# Side-chain swaps in a minibinder against aphrodisin

This site on aphrodisin mixes nonpolar side chains, exposed backbone groups and charges across helices, strands and loops. A binder must cover the nonpolar surface while giving partners to polar groups that it shields from water. The starting design is a 76-residue minibinder with two helices.

Target: MVKILLLALVFSLAHAQDFAELQGKWYTIVIAADNLEKIEEGGPLRFYFRHIDCYKNCSEMEITFYVITNNQCSKTTVIGYLKGNGTYQTQFEGNNIFQPLYITSDKIFFTNKNMDRAGQETNMIVVAGKGNALTPEENEILVQFAHEKKIPVENILNILATDTCPE

Starting design: DEEDEELEEEIRIELIHARMQLRFAKEFEKLLKKALKKAGGGSKKSIRSALRAIRREQAQLSAAIAALEEALEELQ

The predicted pose of the binder on its target:
Amino acid sequence: MVKILLLALVFSLAHAQDFAELQGKWYTIVIAADNLEKIEEGGPLRFYFRHIDCYKNCSEMEITFYVITNNQCSKTTVIGYLKGNGTYQTQFEGNNIFQPLYITSDKIFFTNKNMDRAGQETNMIVVAGKGNALTPEENEILVQFAHEKKIPVENILNILATDTCPE
Amino acid sequence: DEEDEELEEEIRIELIHARMQLRFAKEFEKLLKKALKKAGGGSKKSIRSALRAIRREQAQLSAAIAALEEALEELQ
């Protein structure tokens, strides 16, 4: 009985800290990819994020975003399903395996690996925020992370500055 | 017991999340250490502050993981 109450207390503390931060409005700040064509203007993986909704303790993550199709913002919602190894999987322009790297009140850093139907892989780093730019520190970390992932630094694109889509 | 199975599954999801975040916090610490060695004087203060924050988060995650592992063992 006492151990069960202690477990509930520990469970509540662990539960409350990290995944409350994911819920809410998010805007893409930057995307880096090893296939620039996929994230250039009009590219299928140039995500303009809007919202994340967590279900079942964020074992199901619903992500709402725009991509530009025919020069118009096209709104899309996908559900990422948490796997035992801590990655999420979803279908959008092929198969995606994504992992949050770091989550704060105002920034999410994550990776995505997309495999399109032709079998092309695209490795990505995505940073989302609350509408504010990266600090100089955050940008330096992003550049270092791009080097670690073999993504050319010139492939880091400022997505926030190009966001003309609605809410 | 359906209630025990639901609690066990919730603990397993929390373990997956906490372990994932600990792995990434450790990877971020490595990147911040590399960034600190390369940084000019203006950026070092911010990077050291980020290092302190990520180390604090690692300690919290490690404690939570240990508690969740013990809780899961008690349910089995």
């Amino acid at each position: 009985m006492v151990k069960i109450l202690l477990l509930a207390l520990v469970f509540s503390l662990a539960h409350a800290q990290d995944f409350a931060e994911l819920q809410g409005k998010w805007y893409t700040i930057v995307i880096a990819a090893d296939n620039l064509e996929k994230i250039e203007e009009g590219g299928p993986l140039r995500f303009y994020f809007r919202h994340i909704d967590c279900y079942k303790n964020c074992s199901e993550m619903e992500i709402t975003f725009y991509v530009i199709t025919n020069n118009q913002c096209s709104k899309t919602t996908v559900i990422g399903y948490l796997k035992g190894n801590g990655t999420y999987q979803t279908q959008f322009e092929g198969n995606n395996i994504f992992q949050p790297l770091y989550i704060t009140s105002d920034k999410i850093f994550f990776t995505n690996k997309n495999m399109d139907r032709a079998g092309q892989e695209t490795n990505m780093i995505v940073v989302a925020g609350k509408g504010n730019a990266l600090t100089p520190e955050e940008n330096e970390i992003l550049v270092q992370f791009a080097h670690e992932k073999k993504i050319p630094v010139e492939n880091i694109l400022n997505i926030l500055a190009t966001d003309t889509c609605p809410e | 017991d359906e209630e025990d199975e639901e609690l066990e599954e919730e603990i397993r999801i929390e373990l997956i999340h906490a372990r994932m975040q600990l792995r990434f916090a450790k990877e971020f610490e490595k990147l911040l250490k590399k960034a600190l060695k390369k940084a000019g004087g203006g950026s070092k203060k911010s990077i050291r502050s980020a290092l302190r924050a990520i180390r604090r988060e690692q300690a919290q995650l490690s404690a939570a993981i240990a508690a969740l592992e013990e809780a899961l063992e008690e349910l089995q």

All structures and binding effects here are computed, and only experiments could confirm them. Each variant is built on the working design, the best so far, and compared with it. Swapped residues always belong to the binder.

## Isoleucine 13 to tryptophan, glutamate 14 to glutamine

On the first helix, Ile13 lies against target Asn57 and Ser59, while Glu14 touches target Phe11 and hydrogen-bonds to Asn57. The pair is predicted to be harmful. No reliable binding arrangement emerges; the bulky indole may not fit, though either swap could be responsible.

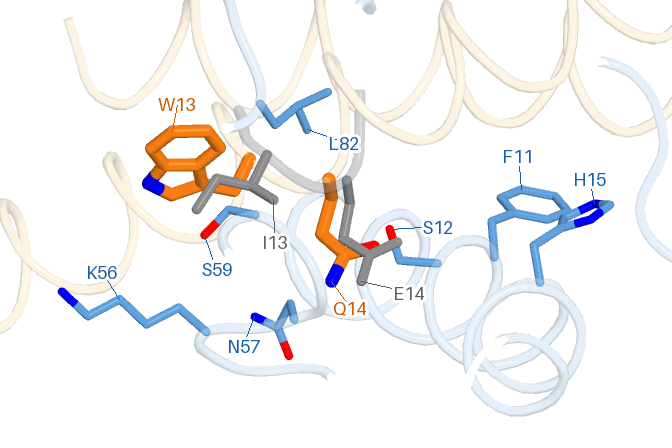
Isoleucine 13 to tryptophan and glutamate 14 to glutamine near target Phe11, Asn57 and Ser59, with old side chains gray, new ones orange and target residues blue. Throughout, dashed lines are the polar contacts of just the one model drawn; the text follows the consensus of the predictions, so the two can differ.

## Phenylalanine 24 to glutamine, leucine 31 to isoleucine, alanine 50 to lysine

Phe24 covers target Pro100 and Leu101, Leu31 meets target Gln144, Phe145 and Glu148, and Ala50 has no steady partner. These swaps are predicted to be harmless but bring no gain. The binder shifts: Gln24 retains Leu101 and hydrogen-bonds to the Pro100 backbone, Ile31 loses Glu148, and Lys50 reaches target Ile141. The ring at 24 appears dispensable.

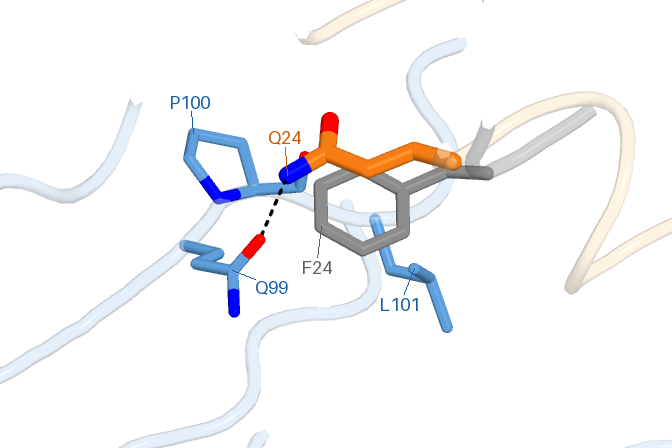
Phenylalanine 24 to glutamine beside target Gln99, Pro100 and Leu101.

## Glutamate 14 to aspartate, arginine 23 to glutamine

Glu14 contacts target Phe11 and Asn57, and Arg23 hydrogen-bonds to the backbone of target Asn85. The predicted effect is neutral. Asp14 bonds to target Ser12 and Asn57, while Gln23 only grazes target Gln99. The binder repositions, and new contacts with target Phe11, His15 and Phe145 may offset the losses.

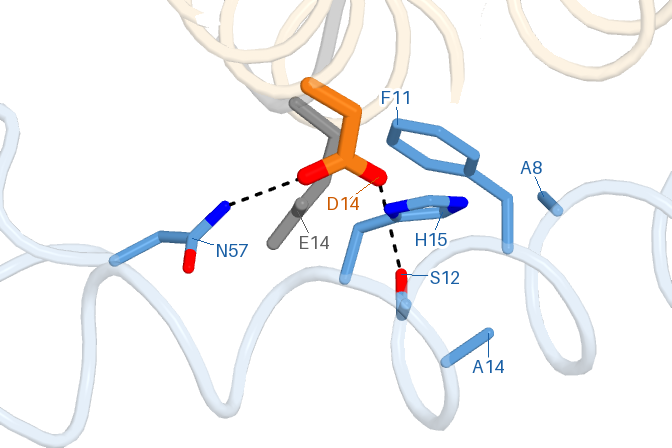
Glutamate 14 to aspartate near target Phe11, Ser12 and Asn57.

## Histidine 17 to methionine, methionine 20 to glutamine, leucine 31 to phenylalanine

His17 and Met20 flank target Phe19. His17 also hydrogen-bonds to the target's Asn57 backbone, Met20 touches target Gly86 and Pro100, and Leu31 meets the helix carrying target Phe145. This combination is predicted to be harmful, and its placement is uncertain. Plausible causes include lost hydrogen bonding at 17, added polarity at 20 and crowding at 31.

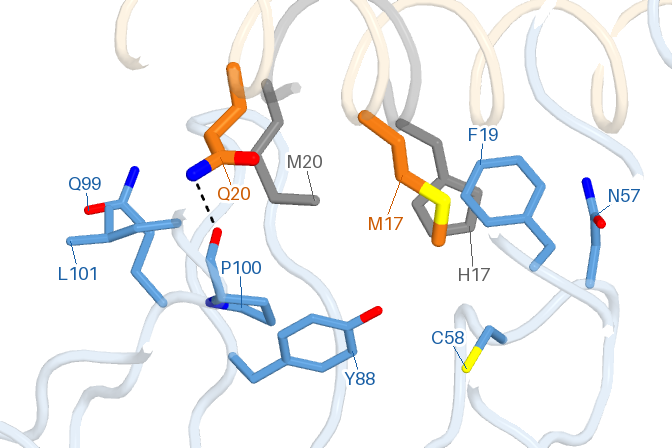
Histidine 17 to methionine and methionine 20 to glutamine around target Phe19, Asn57 and Pro100.

## Phenylalanine 24 to serine, lysine 38 to arginine

Phe24 rests on target Pro100 and Leu101; Lys38 has no stable contact. Both swaps together are predicted to be harmless. Ser24 keeps Leu101 and hydrogen-bonds to target Gln99 and the Pro100 backbone, perhaps compensating for the ring. Arg38 brushes target Gln144 and His147, and binder Glu27 pairs with target Lys149.

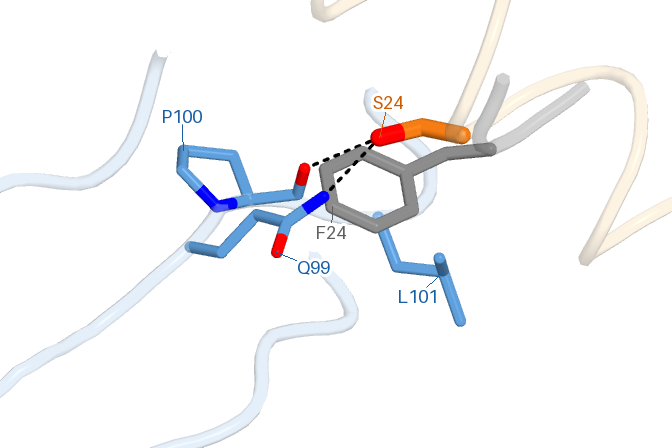
Phenylalanine 24 to serine beside target Gln99, Pro100 and Leu101.

## Glutamate 10 to arginine, lysine 34 to arginine, isoleucine 47 to methionine

Glu10 skims target Asn57, Lys34 forms a salt bridge with target Glu148, and Ile47, on the second helix, lacks a partner. Predicted binding is essentially unchanged. In a shifted arrangement, Arg34 preserves the bridge, Arg10 meets target Phe11, and Met47 reaches target Glu137 and Glu140. Why the added contacts bring no benefit is unclear.

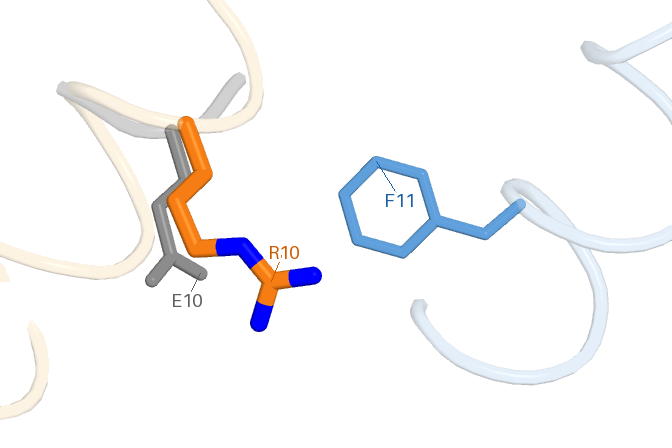
Glutamate 10 to arginine beside target Phe11.

## Histidine 17 to glutamine, leucine 31 to valine, isoleucine 47 to phenylalanine

His17 engages target Phe19 and the Asn57 backbone, Leu31 touches target Gln144, Phe145 and Glu148, and Ile47 is unengaged. The variant is predicted to be very helpful and becomes the working design.

Gln17 preserves both histidine contacts. Val31 trades Glu148 for target Ile141, and Phe47 covers target Glu137, Glu140 and Ile141. As the binder shifts, its Lys30 pairs with Glu148 and its Ser43 bonds to Glu137. A smaller side chain at 31 and a broad ring at 47 may seat this target helix better, although no swap is isolated.

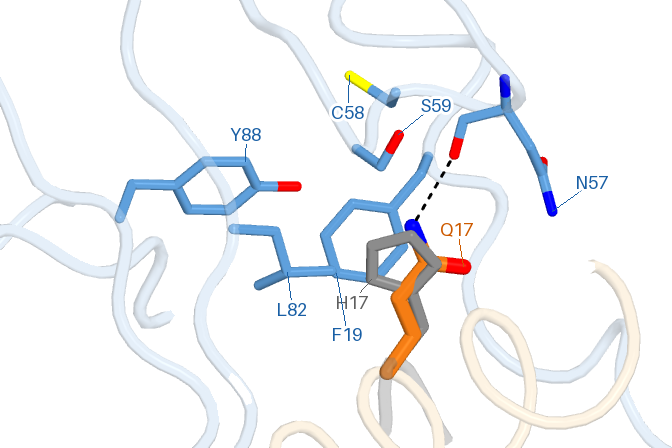
Histidine 17 to glutamine near target Phe19, Asn57 and Leu82.

## Methionine 20 to phenylalanine, glutamate 57 to histidine, leucine 68 to phenylalanine

Met20 now nestles against target Phe19, Gly86 and Tyr88; Glu57 and Leu68 have no steady partners. These swaps are predicted to be very harmful. Phe20 leaves Phe19 and Tyr88 for target Asn85, Gly86, Thr87 and Gln99, suggesting that a rigid ring cannot follow methionine's path. His57 meets target Gln17, and Phe68 meets target Val10 and Ala14, but the Lys30 bridge and Phe24's contact with target Pro100 disappear.

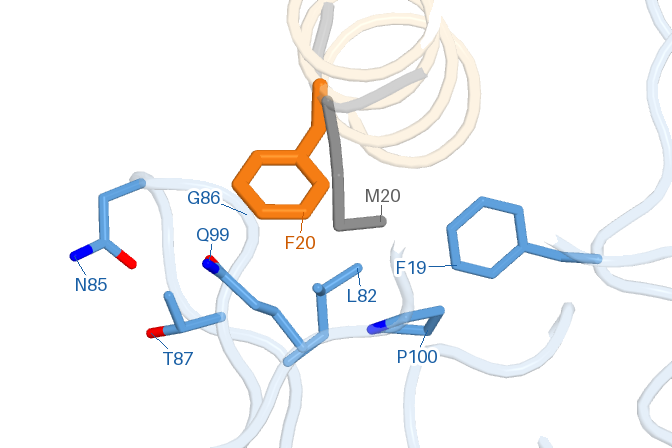
Methionine 20 to phenylalanine near target Phe19, Gly86 and Gln99.

## Isoleucine 11 to glycine, glutamate 27 to alanine, glutamate 57 to tyrosine

Only Glu27 has a steady partner, forming a salt bridge with target Lys149. The set is predicted to be strongly harmful. Ala27 cannot pair charges, and all three new residues merely graze the target. The lost bridge may matter, and glycine may destabilize the first helix.

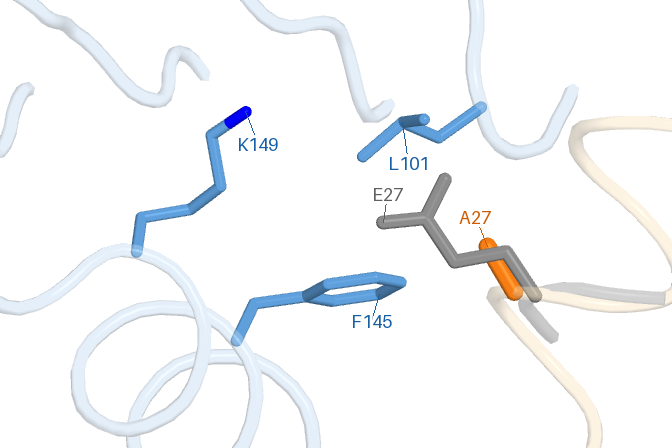
Glutamate 27 to alanine near target Phe145 and Lys149.

## Valine 31 to phenylalanine, lysine 38 to asparagine, glutamate 57 to threonine

Val31 fits against target Ile141, Gln144 and Phe145, Lys38 now pairs with target Glu140, and Glu57 is unengaged. Again the variant is predicted to be very harmful, with no dependable arrangement. Both variants carrying Phe31 lose a defined placement, which suggests crowding, though removing the Lys38 charge could contribute.

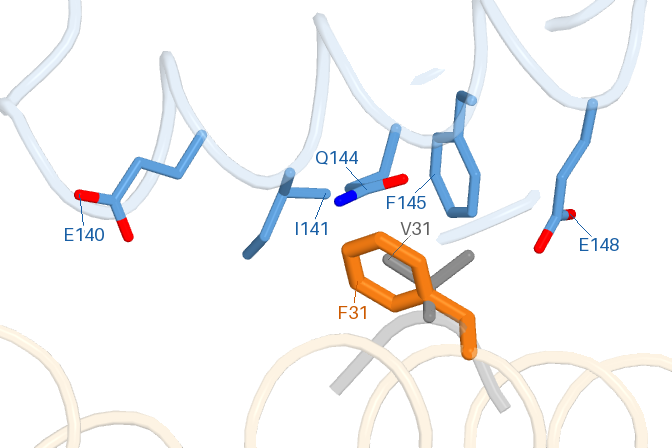
Valine 31 to phenylalanine near target Ile141, Gln144 and Phe145.

## Alanine 35 to leucine, alanine 59 to valine

Ala35 only just reaches target Glu140 and Gln144, and Ala59 makes no steady contact. The pair is predicted to be helpful and is carried forward. Leu35 lies against Glu140, Gln144 and target Ile141, probably filling space that alanine leaves empty. Val59 remains unengaged, though an indirect effect is possible. Binder Lys38 gains a hydrogen bond to Gln144, while Ser43 loses its bond.

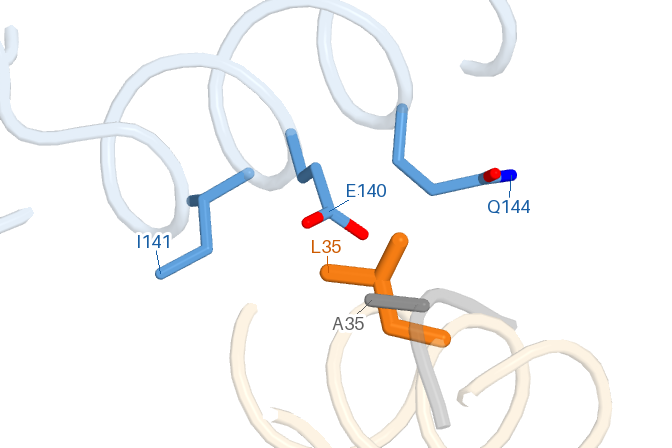
Alanine 35 to leucine beside target Glu140, Ile141 and Gln144.

## Isoleucine 13 to asparagine, alanine 18 to phenylalanine, glutamate 74 to methionine

Ile13 touches target Asn57 and Ser59, Ala18 is unengaged, and Glu74 brushes target Leu6. Together these swaps are predicted to be very harmful. Asn13 loses its hold, and binder Arg23 loses a hydrogen bond to the target's Gly86 backbone. New contacts, including Phe18 with target Ala14 and Met74 with Leu6, apparently cannot compensate.

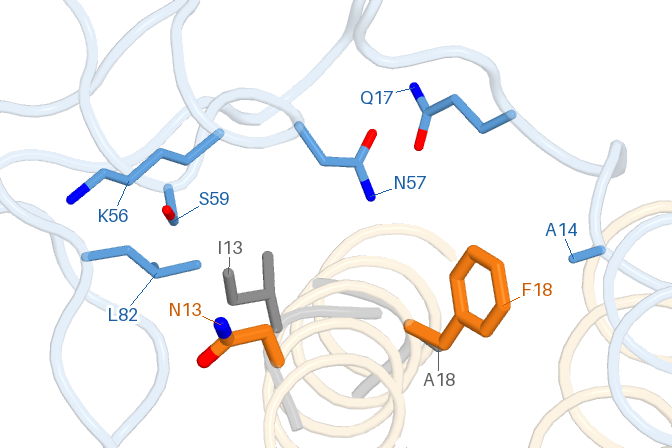
Isoleucine 13 to asparagine and alanine 18 to phenylalanine near target Ala14, Asn57 and Ser59.

## Phenylalanine 24 to alanine, alanine 50 to leucine, glutamate 57 to lysine

Phe24 spans target Gln99, Pro100 and Leu101, while Ala50 and Glu57 lack steady partners. The variant is predicted to be helpful and becomes the working design. Ala24 retains Leu101, and Leu50 grazes target Tyr102 and Ile141. Lys57 forms a salt bridge with target Asp18, which lies near Glu57 in the starting design, so the charge reversal plausibly contributes.

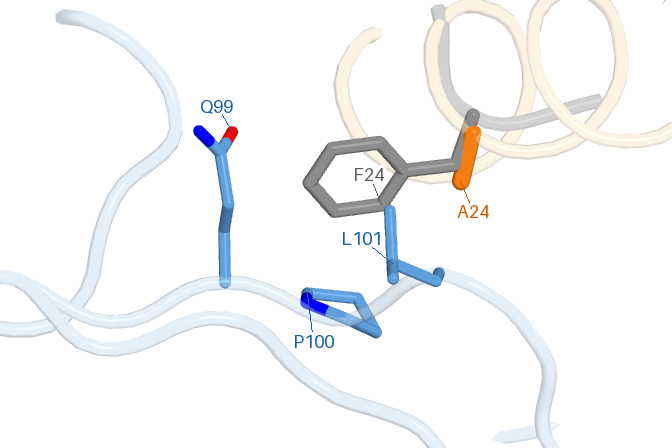
Phenylalanine 24 to alanine beside target Gln99, Pro100 and Leu101.

## Phenylalanine 28 to leucine, leucine 50 to methionine, lysine 57 to phenylalanine

Phe28 contacts target Tyr102, Ile141 and Phe145, Leu50 skims the first two, and Lys57 pairs with target Asp18. These swaps are predicted to be harmless, leaving the working design in place. Leu28 releases Ile141, but binder Val31 and Leu32 take it up. Met50 behaves like leucine. Phe57 trades the bridge for contact with target Gln17, so that bridge seems replaceable.

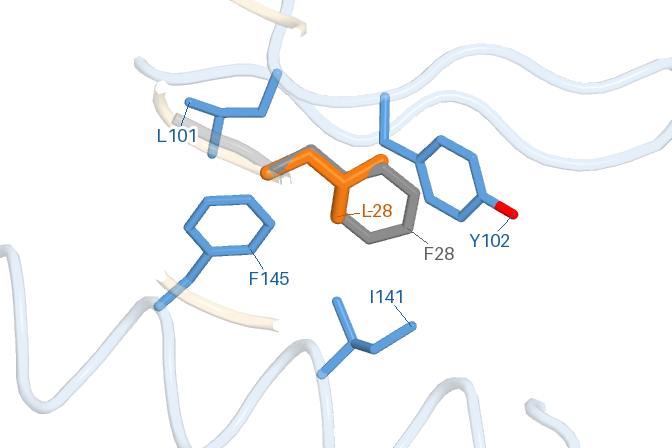
Phenylalanine 28 to leucine near target Tyr102, Ile141 and Phe145.

## Glutamine 17 to glutamate, serine 46 to lysine, phenylalanine 47 to leucine

Binder Gln17 touches target Phe19 and Leu82 and hydrogen-bonds to the Asn57 backbone. Ser46 brushes target Glu137, and Phe47 covers target Glu137, Glu140 and Ile141. The combination is predicted to be harmful. Glu17 keeps its packing but loses the bond, probably because a carboxylate cannot donate one. Lys46 reaches Glu137, Leu47 only skims Glu140, and binder Arg23 loses its bonds to target Gly86 and Gln99.

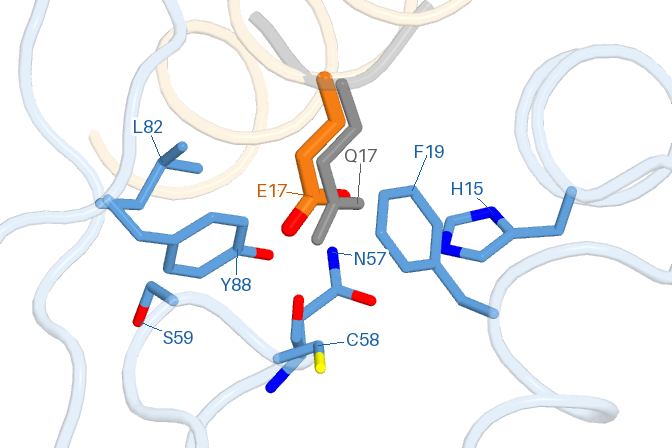
Glutamine 17 to glutamate near target Phe19, Asn57 and Leu82.

## The resulting design and its site

The best design overall carries Gln17, Ala24, Val31, Leu35, Phe47, Leu50, Lys57 and Val59. It is predicted to bind far better than the starting design, with a confidently modelled interface.

Its sequence: DEEDEELEEEIRIELIQARMQLRAAKEFEKVLKKLLKKAGGGSKKSFRSLLRAIRRKQVQLSAAIAALEEALEELQ

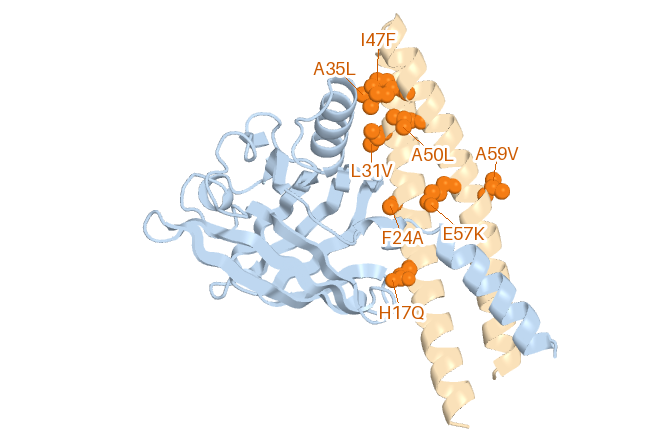
The whole complex, with the target pale blue, the binder pale orange and side chains differing from the start as orange spheres.

The predictions favor two main contact regions, though grouped swaps leave individual contributions uncertain. Around target Phe19 and Asn57, they favor isoleucine at binder position 13, a neutral hydrogen-bond donor at 17 and flexible methionine at 20. Along the target helix bearing Ile141 and Phe145, they favor phenylalanine or leucine at 28, compact valine at 31, leucine at 35 and an aromatic ring at 47.

Position 24 tolerates small or polar residues. Binder Glu27, Lys34 and Lys57 complement target Lys149, Glu148 and Asp18, although 57 also accepts phenylalanine. The predictions discourage tryptophan or asparagine at 13, methionine or glutamate at 17, glutamine at 20, rings at 20 or 31, and glycine at 11 combined with loss of the Glu27 charge.